# Refining a minibinder against a heme-binding protein

The starting design is a 73-residue minibinder with three helices, modelled against a heme-binding protein. All structures and binding effects described here are computed, not measured.

Target sequence: MKKILMLAALCSLGSLSAFSANATITQTILSAEDAAKLITVATEKAQSLHANVCIAIVDQAGQLMSFKRMDNAPVGCIDSSILKARAGALYHTPTDKYMGRANGAEPAIATLPGMVPLGGGNPIVYRDAVIGSVGVSGSANPNEIEIAKAAAESLK

Starting binder: SEARHRRHVLMWLRFLLRLSEFLAPGHPDPRRARRMVRAIRRAIRRLKAGEDPARAKAEYLRLYAAAKAVFGF

Predicted structure:
């Protein structure tokens, strides 16, 4: 009886098939340390413009990695800076570019999921890959654009 | 065309409304936040009811500046 049961178990094992996963990819991920450094760069740029802002750093999926609200920045900038950062990460383009297109011939851009077609969101590009995004709110829009751009471009 | 212009202004007003409604909860001045949202809703209703799109665009620009001041975006 034991030998017959062992032979039946071996026959059933021979019917298994599987697909090997050999098409995985490797991606560069923005580190928490570099996200904190981007906050510092953005803060210094905001100070040079005499602007008090919220600064949000998100990963390539638009999830929050680091955040700062400067003293005297309006509390409303908290969520809006995060939304601007996310839009940059999801759509791979500075959000002021979408603002220009939406004001022009393409107002339907404003209806895209997770889109904020307002300046102040800027993808972080490292070796031609978007690895995250910066979002800035709480000041005049030209300041927000300049601060987000300066921070995003500081990562080499 | 007027129809395209109406559609463009309506899309911007609806975006401004969605953003303002998202930011309104927890606002430190809830009466000011609610007044802002109501003003945007009224502008949408007027445009849908046939208001001249050029007038609605001028109102949108005023509402955008006001909403930015209220919500800090």
């Amino acid at each position: 009886m034991k030998k017959i049961l062992m032979l039946a178990a071996l026959c059933s094992l021979g019917s298994l098939s599987a697909f090997s996963a050999n098409a995985t990819i490797t991606q560069t991920i923005l580190s928490a340390e570099d996200a904190a450094k981007l906050i510092t760069v953005a803060t210094e740029k905001a100070q040079s413009l005499h602007a008090n802002v919220c600064i949000a750093i998100v990963d390539q999926a638009g999830q929050l990695m680091s955040f700062k609200r400067m003293d005297n920045a309006p509390v409303g900038c908290i969520d809006s800076s995060i939304l601007k950062a996310r839009a940059g990460a999801l759509y791979h383009t500075p959000t002021d570019k979408y603002m220009g297109r939406a004001n022009g011939a393409e107002p339907a851009i404003a209806t895209l999921p997770g889109m904020v077609p307002l300046g102040g969101g800027n993808p972080i590009v490292y070796r031609d890959a978007v690895i995250g995004s910066v979002g800035v709110s709480g000041s005049a829009n030209p300041n927000e654009i300049e601060i987000a751009k300066a921070a995003a471009e500081s990562l080499k | 065309s007027e129809a395209r212009h109406r559609r463009h202004v309506l899309m911007w007003l609806r975006f401004l409304l969605r953003l303002s409604e998202f930011l309104a909860p927890g606002h430190p001045d809830p009466r000011r936040a609610r007044r802002m949202v109501r003003a945007i809703r009224r502008a949408i209703r007027r445009l849908k009811a046939g208001e001249d799109p050029a007038r609605a665009k001028a109102e949108y620009l005023r509402l955008y500046a006001a909403a930015k001041a209220v919500f800090g975006f």

Helix 1 supplies most of the contacts. Binder His8, Met11, Trp12, Phe15 and Arg18 meet the target between Ala102 and Leu118, while binder Phe22 and Leu23 lie near target Asp79. Helix 3 and the tail reach target Leu118 and the stretch from Gly138 to Glu144. This design is the first baseline, and any mutant that outranks the baseline replaces it.

## Mutant 1

Phe15 to Leu is paired with Gly72 to Ala. Binder Phe15 rests against target Ala110, Val116, Pro117 and Leu118, while Gly72 shares a backbone hydrogen bond with target Gly138. The predicted grip is greatly loosened. No reliable bound arrangement emerges, and either mutation could be responsible.

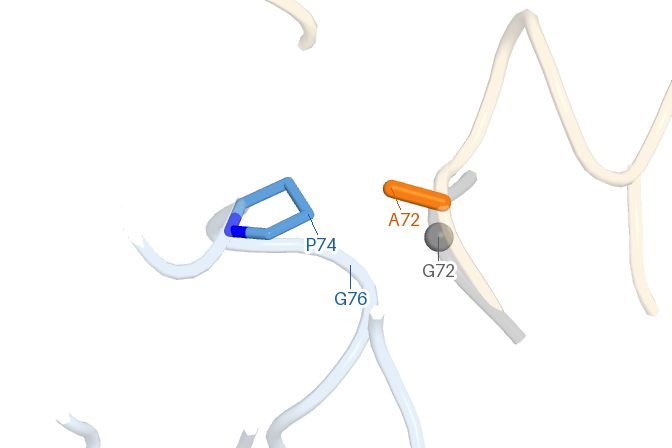
Binder Gly72 to Ala near target Pro74 and Gly76, with the old residue gray, the new orange and the target's residues blue. Dashes in these pictures mark polar contacts in a single prediction; the text counts only contacts that most of the models share.

## Mutant 2

Tyr64 to His changes a helix 3 residue lying against target Leu118. The computed effect on binding is positive, and His64 joins the baseline. The histidine only grazes Leu118, but the backbone of binder Phe73 gains a hydrogen bond to target Lys84. The smaller ring may let the tail settle better.

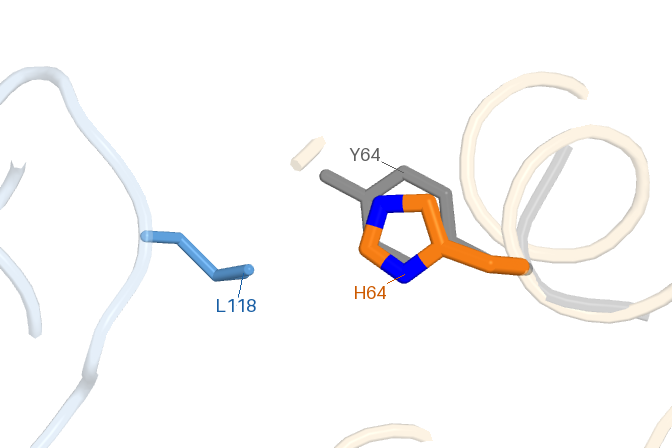
Binder Tyr64 to His beside target Leu118.

## Mutant 3

Phe15 to Tyr adds a hydroxyl to the ring touching target Ala110, Val116, Pro117 and Leu118. This mutant is predicted to associate less readily than the baseline. Tyrosine keeps Ala110 and Pro117 but loses Val116 and Leu118, suggesting that its polar tip suits this hydrophobic patch poorly.

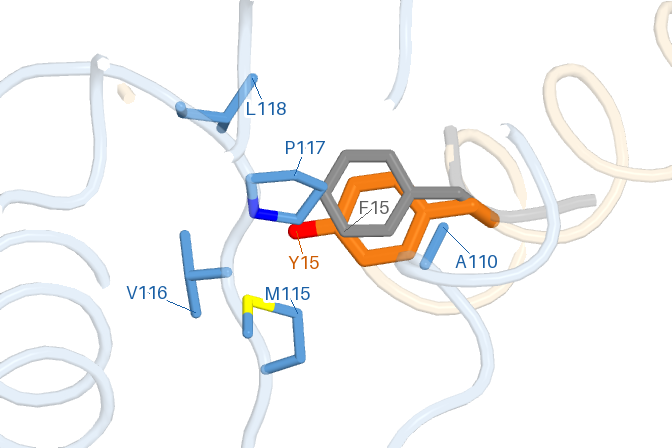
Binder Phe15 to Tyr among target Ala110, Met115, Val116, Pro117 and Leu118.

## Mutant 4

Phe22 to Met and Leu23 to His alter neighbors on helix 1. The first touches target Asp79 and Leu83, the second Asp79 and Ser80. The modelled hold becomes much weaker, with no dependable placement of the binder. Loss of hydrophobic packing is a plausible cause.

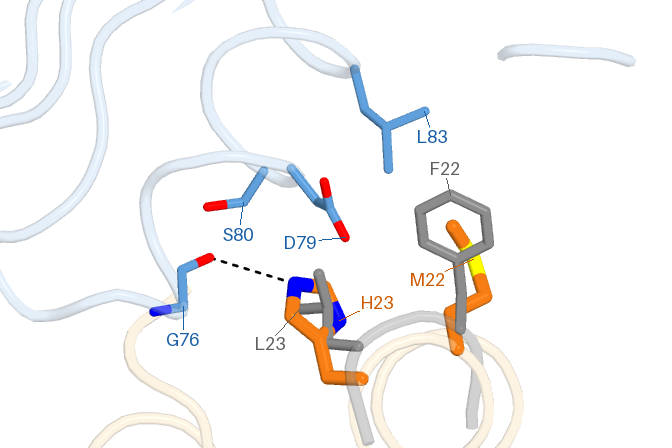
Binder Phe22 to Met and Leu23 to His, with target Gly76, Asp79, Ser80 and Leu83.

## Mutant 5

Met11 to Phe comes with Pro28 to Leu. Binder Met11 lies across target Pro107 and Ala108, and the loop proline brushes target Val75. The predicted effect is strongly negative, and the binding geometry is uncertain. A rigid ring may fit poorly, or the loop may need proline's stiffness.

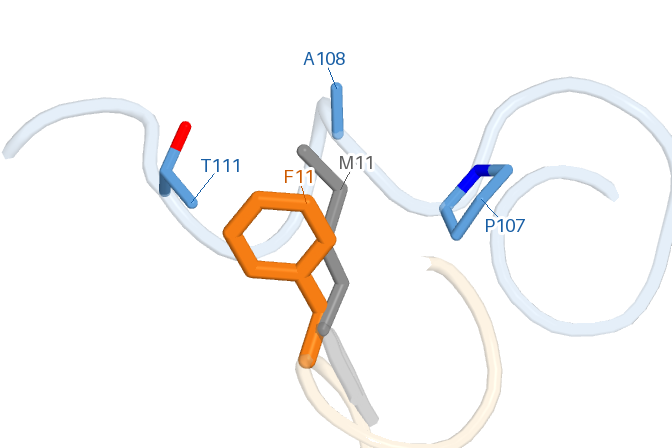
Binder Met11 to Phe near target Pro107, Ala108 and Thr111.

## Mutant 6

Phe15 to Ile replaces the ring contacting target Ala110, Val116, Pro117 and Leu118 with a branched chain. Association is expected to be far poorer, and no convincing complex forms in the model. Hydrophobicity alone seems insufficient, so the ring's reach and flat shape probably matter.

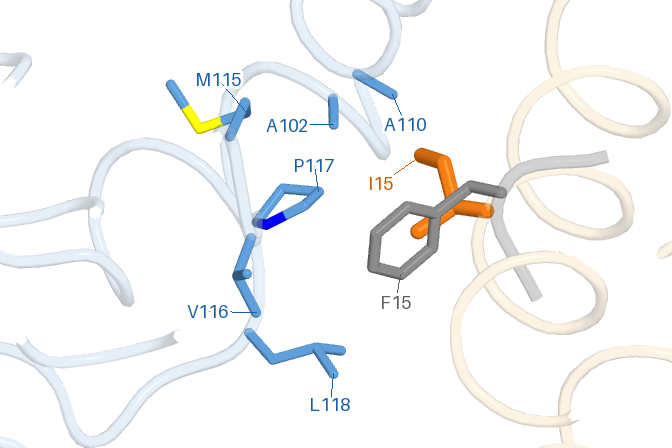
Binder Phe15 to Ile among target Ala102, Ala110 and Met115 through Leu118.

## Mutant 7

Trp12 to Arg is combined with Leu19 to Ile, both on helix 1. The tryptophan touches target Ala102, Asn103 and Pro117 and hydrogen-bonds to the Ala102 backbone. The leucine skims target Leu83 and Leu118.

The predicted grip is greatly tightened, and both mutations enter the baseline. Binder Arg12 hydrogen-bonds to the backbones of target Ala102, Asn103 and Gly104, while Ile19 only brushes target Leu83. Arginine's several donors suit exposed carbonyls, which may explain the gain, although neither mutation is tested alone.

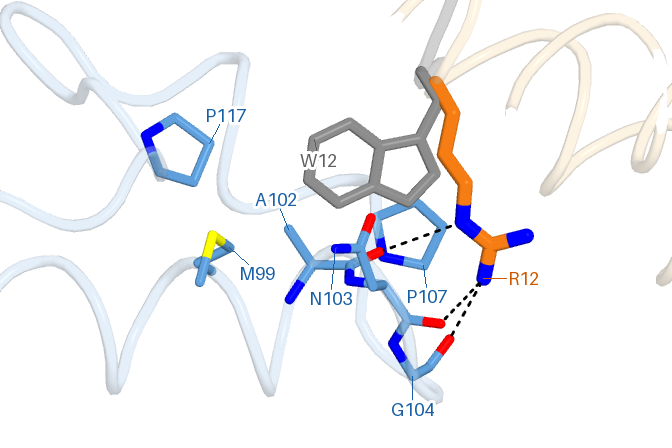
Binder Trp12 to Arg near target Ala102, Asn103, Gly104 and Pro117.

## Mutant 8

Phe71 to Tyr and Phe73 to Tyr add hydroxyls near the binder's end. Phe71 lightly touches target Gly76 and Cys77, while Phe73 leans on target Leu118 and bonds through its backbone to target Lys84. The computed effect is sharply negative, leaving no trustworthy pose. Burying either hydroxyl without a partner could be costly.

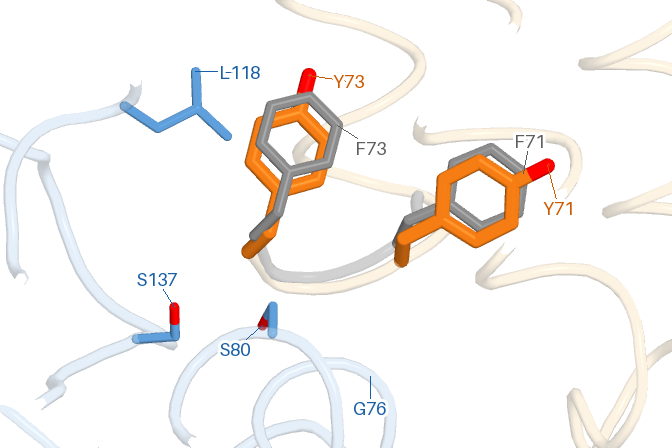
Binder Phe71 to Tyr and Phe73 to Tyr, with target Gly76, Ser80, Leu118 and Ser137.

## Mutant 9

His8 to Asp accompanies Lys68 to Tyr. The histidine meets target Ala105 and Pro107. The lysine, on helix 3, forms a salt bridge with target Glu144, hydrogen-bonds to the Ser139 backbone and touches Ala140. The mutant is predicted to associate far less readily and cannot be placed with confidence. Losing the charge pair may contribute.

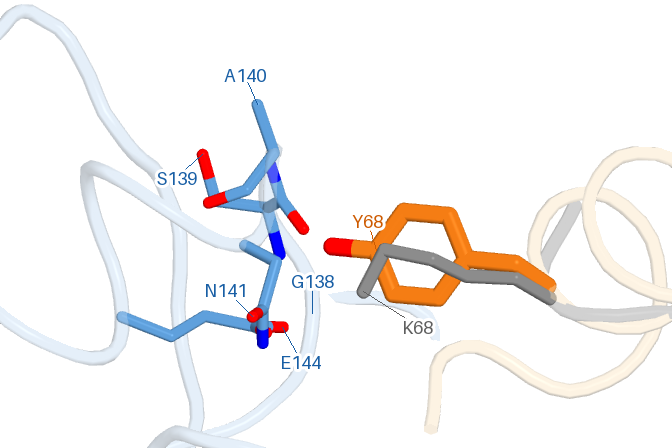
Binder Lys68 to Tyr, laid onto the earlier design's pose, near target Ser139, Ala140 and Glu144.

## Mutant 10

His8 to Val is paired with Gly72 to Trp. In this baseline, the histidine touches target Ala105 and Pro107, and the glycine backbone bonds to target Ser80. The modelled grip is much looser.

Trp72 keeps that bond and adds contacts with target Pro74, Gly76 and Gly138. However, binder Val8 loses target Ala105, and binder Arg12 loses its bond to target Ala102. Extra contact at the tail apparently fails to offset disturbance along helix 1.

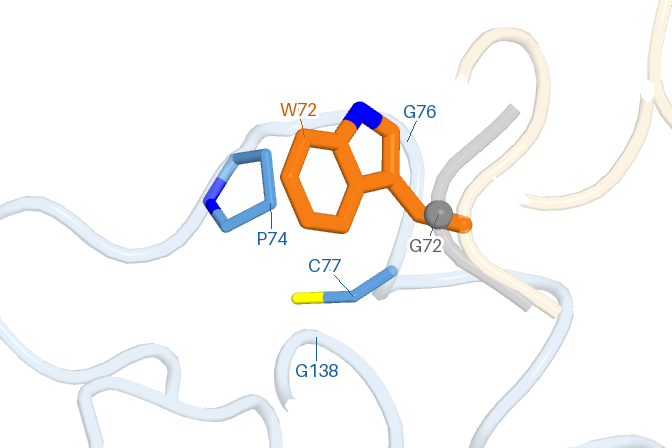
Binder Gly72 to Trp beside target Pro74, Gly76, Cys77 and Gly138.

## Mutant 11

Phe22 to Asp comes with Gly72 to Leu. The ring rests on target Asp79 and Leu83, and the glycine backbone bonds to target Ser80. The predicted effect is heavily negative, with the complex left unresolved. Repulsion from Asp79 and crowding at the tail are both possible.

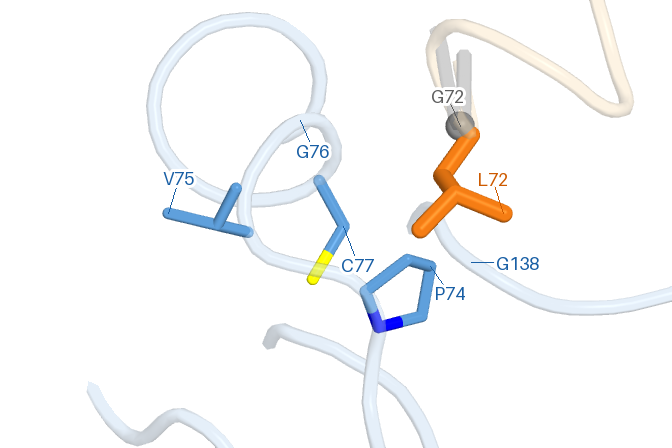
Binder Gly72 to Leu, laid onto the earlier design's pose, near target Pro74 through Cys77 and Gly138.

## Mutant 12

Met11 to His changes the side chain covering target Pro107 and Ala108. This mutant is expected to associate much less readily. Histidine keeps both contacts, but its neighbors rearrange. Binder His8 trades contact with target Ala105 for a bond to the Gly104 backbone. Binder Arg12 loses its bonds to the target Ala102 and Asn103 backbones, gaining one to the Asn103 side chain. Methionine may help position this whole segment.

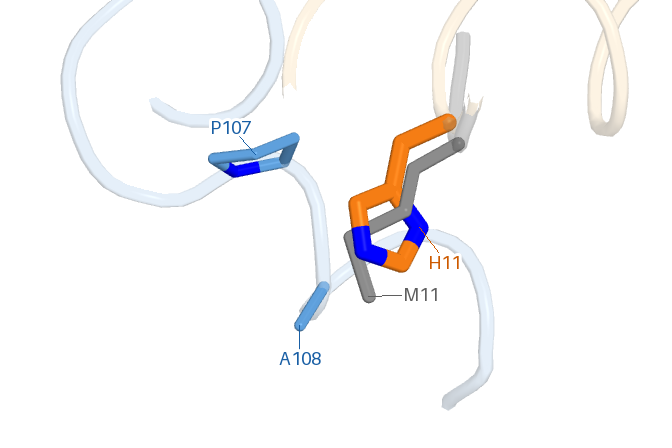
Binder Met11 to His beside target Pro107 and Ala108.

## Mutant 13

Pro28 to Leu and Lys68 to Tyr now appear together. The proline sits against target Val75, and the lysine engages target Ser139, Ala140 and Glu144. The computed hold weakens greatly, and no reliable pose is found. Both mutations have appeared only in pairs, so their separate costs remain unknown.

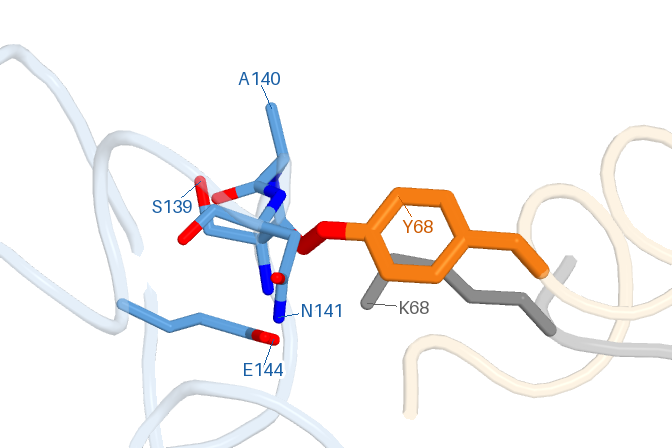
Binder Lys68 to Tyr near target Ser139, Ala140, Asn141 and Glu144.

## Mutant 14

Gly26 to Lys, on helix 1, is combined with Val37 to Ile, on helix 2. Neither original residue touches the target consistently. The predicted effect is positive, and both are carried forward. Binder Lys26 forms a salt bridge with target Asp79, and binder Leu23 regains contact with target Ser80. The charge pair is the likelier cause, though Ile37, still without lasting target contact, could help the fold.

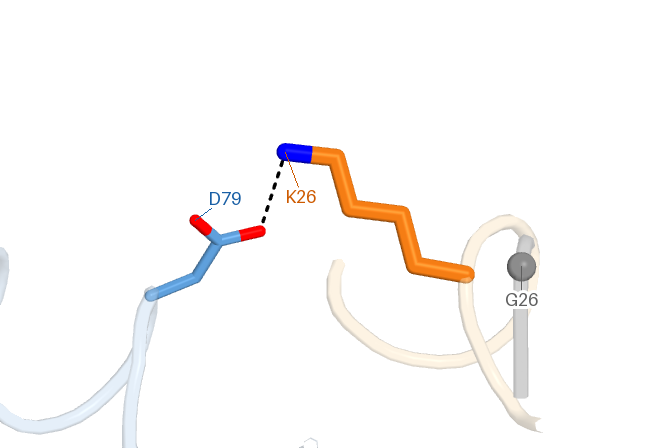
Binder Gly26 to Lys beside target Asp79.

## Mutant 15

Met11 to Gly removes the side chain lying on target Pro107 and Ala108. Predicted association is far poorer. Glycine makes no lasting contact, binder His8 loses target Ala105, and binder Arg12 loses its bonds to target Ala102 and Gly104. This again suggests that methionine steadies its neighbors, though glycine may also weaken the helix.

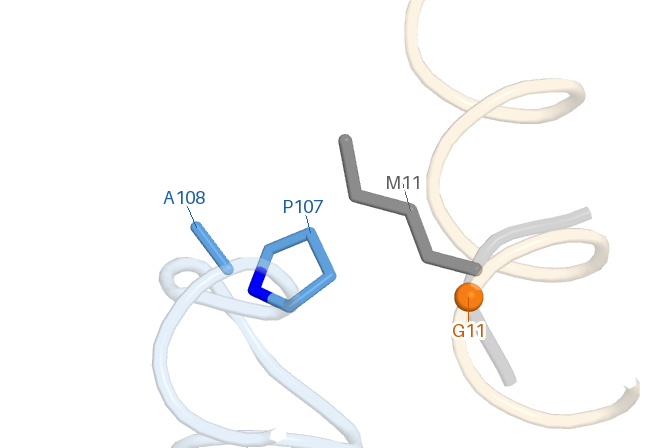
Binder Met11 to Gly beside target Pro107 and Ala108.

## Mutant 16

Phe73 to Asp alters the last residue, whose ring meets target Leu118 and whose backbone bonds to target Lys84. The expected grip is greatly loosened, with no credible bound arrangement. A short, charged side chain is probably a poor partner for the leucine.

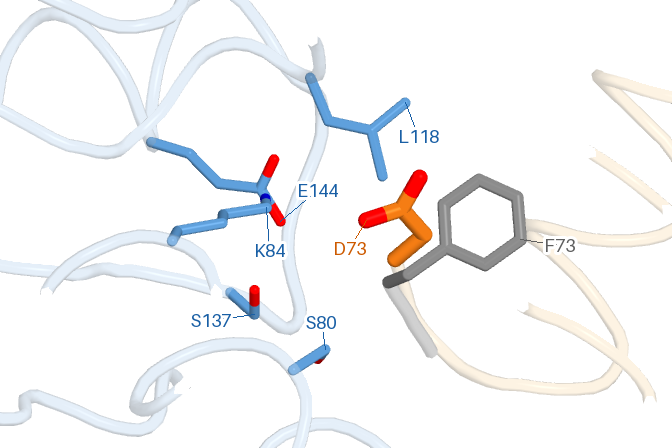
Binder Phe73 to Asp, laid onto the earlier design's pose, near target Lys84, Leu118 and Glu144.

## Mutant 17

Leu23 to Phe is paired with Lys68 to Asn. The leucine touches target Ser80. The lysine engages target Ser139, Ala140 and Glu144, but also sits near the like charge of target Lys84. The computed effect is strongly negative, and the binder's position is uncertain. Added bulk or the missing salt bridge may outweigh any relief from repulsion.

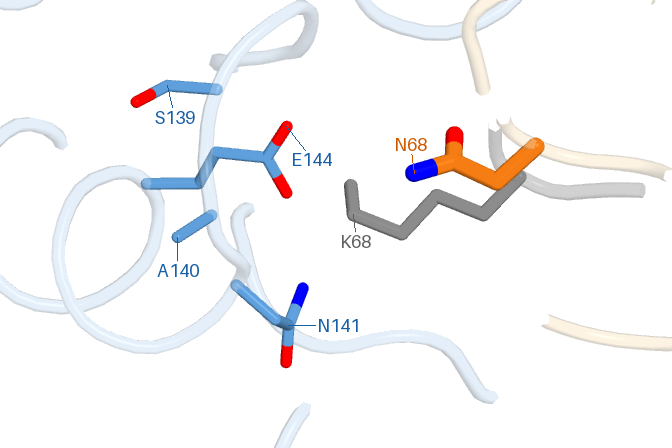
Binder Lys68 to Asn near target Ser139, Ala140, Asn141 and Glu144.

## The resulting design

Mutant 14 is the best overall, ranking far above the start with a confidently predicted interface. It carries Trp12 to Arg, Leu19 to Ile, Gly26 to Lys, Val37 to Ile and Tyr64 to His.

Final binder: SEARHRRHVLMRLRFLLRISEFLAPKHPDPRRARRMIRAIRRAIRRLKAGEDPARAKAEYLRLHAAAKAVFGF

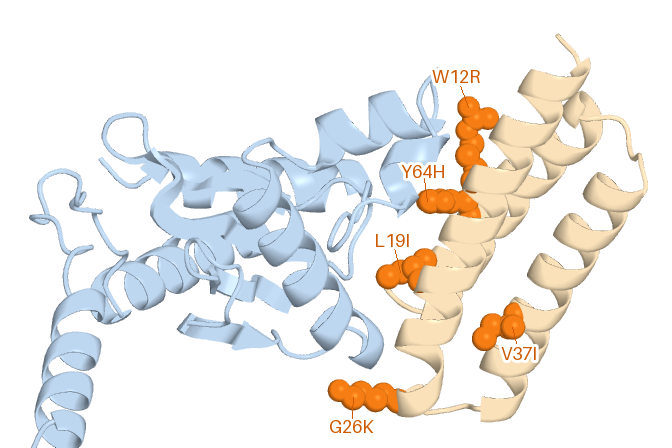
The whole final complex, with the target pale blue, the binder pale orange and side chains that differ from the start as orange spheres.

## What this target wants

The predictions favor a closely fitted hydrophobic center: binder Met11 on target Pro107 and Ala108, binder Phe15 on target Ala110, Pro117 and Leu118, and binder Phe73 on target Leu118. Single mutations support each choice, as well as histidine over tyrosine at binder position 64.

Around that center, they favor long, positive side chains: binder Arg12 for the target backbone at Ala102 through Gly104, Lys26 for target Asp79, and Lys68 for target Glu144. This evidence comes from paired mutations, as does the case for keeping binder His8, Phe22, Leu23, Pro28 and Gly72, so it is less certain.

The models disfavor shortening the central hydrophobic side chains or making them polar. Mutants that disturb the bonds from Arg12 to the target backbone also rank poorly, even when they gain contacts elsewhere.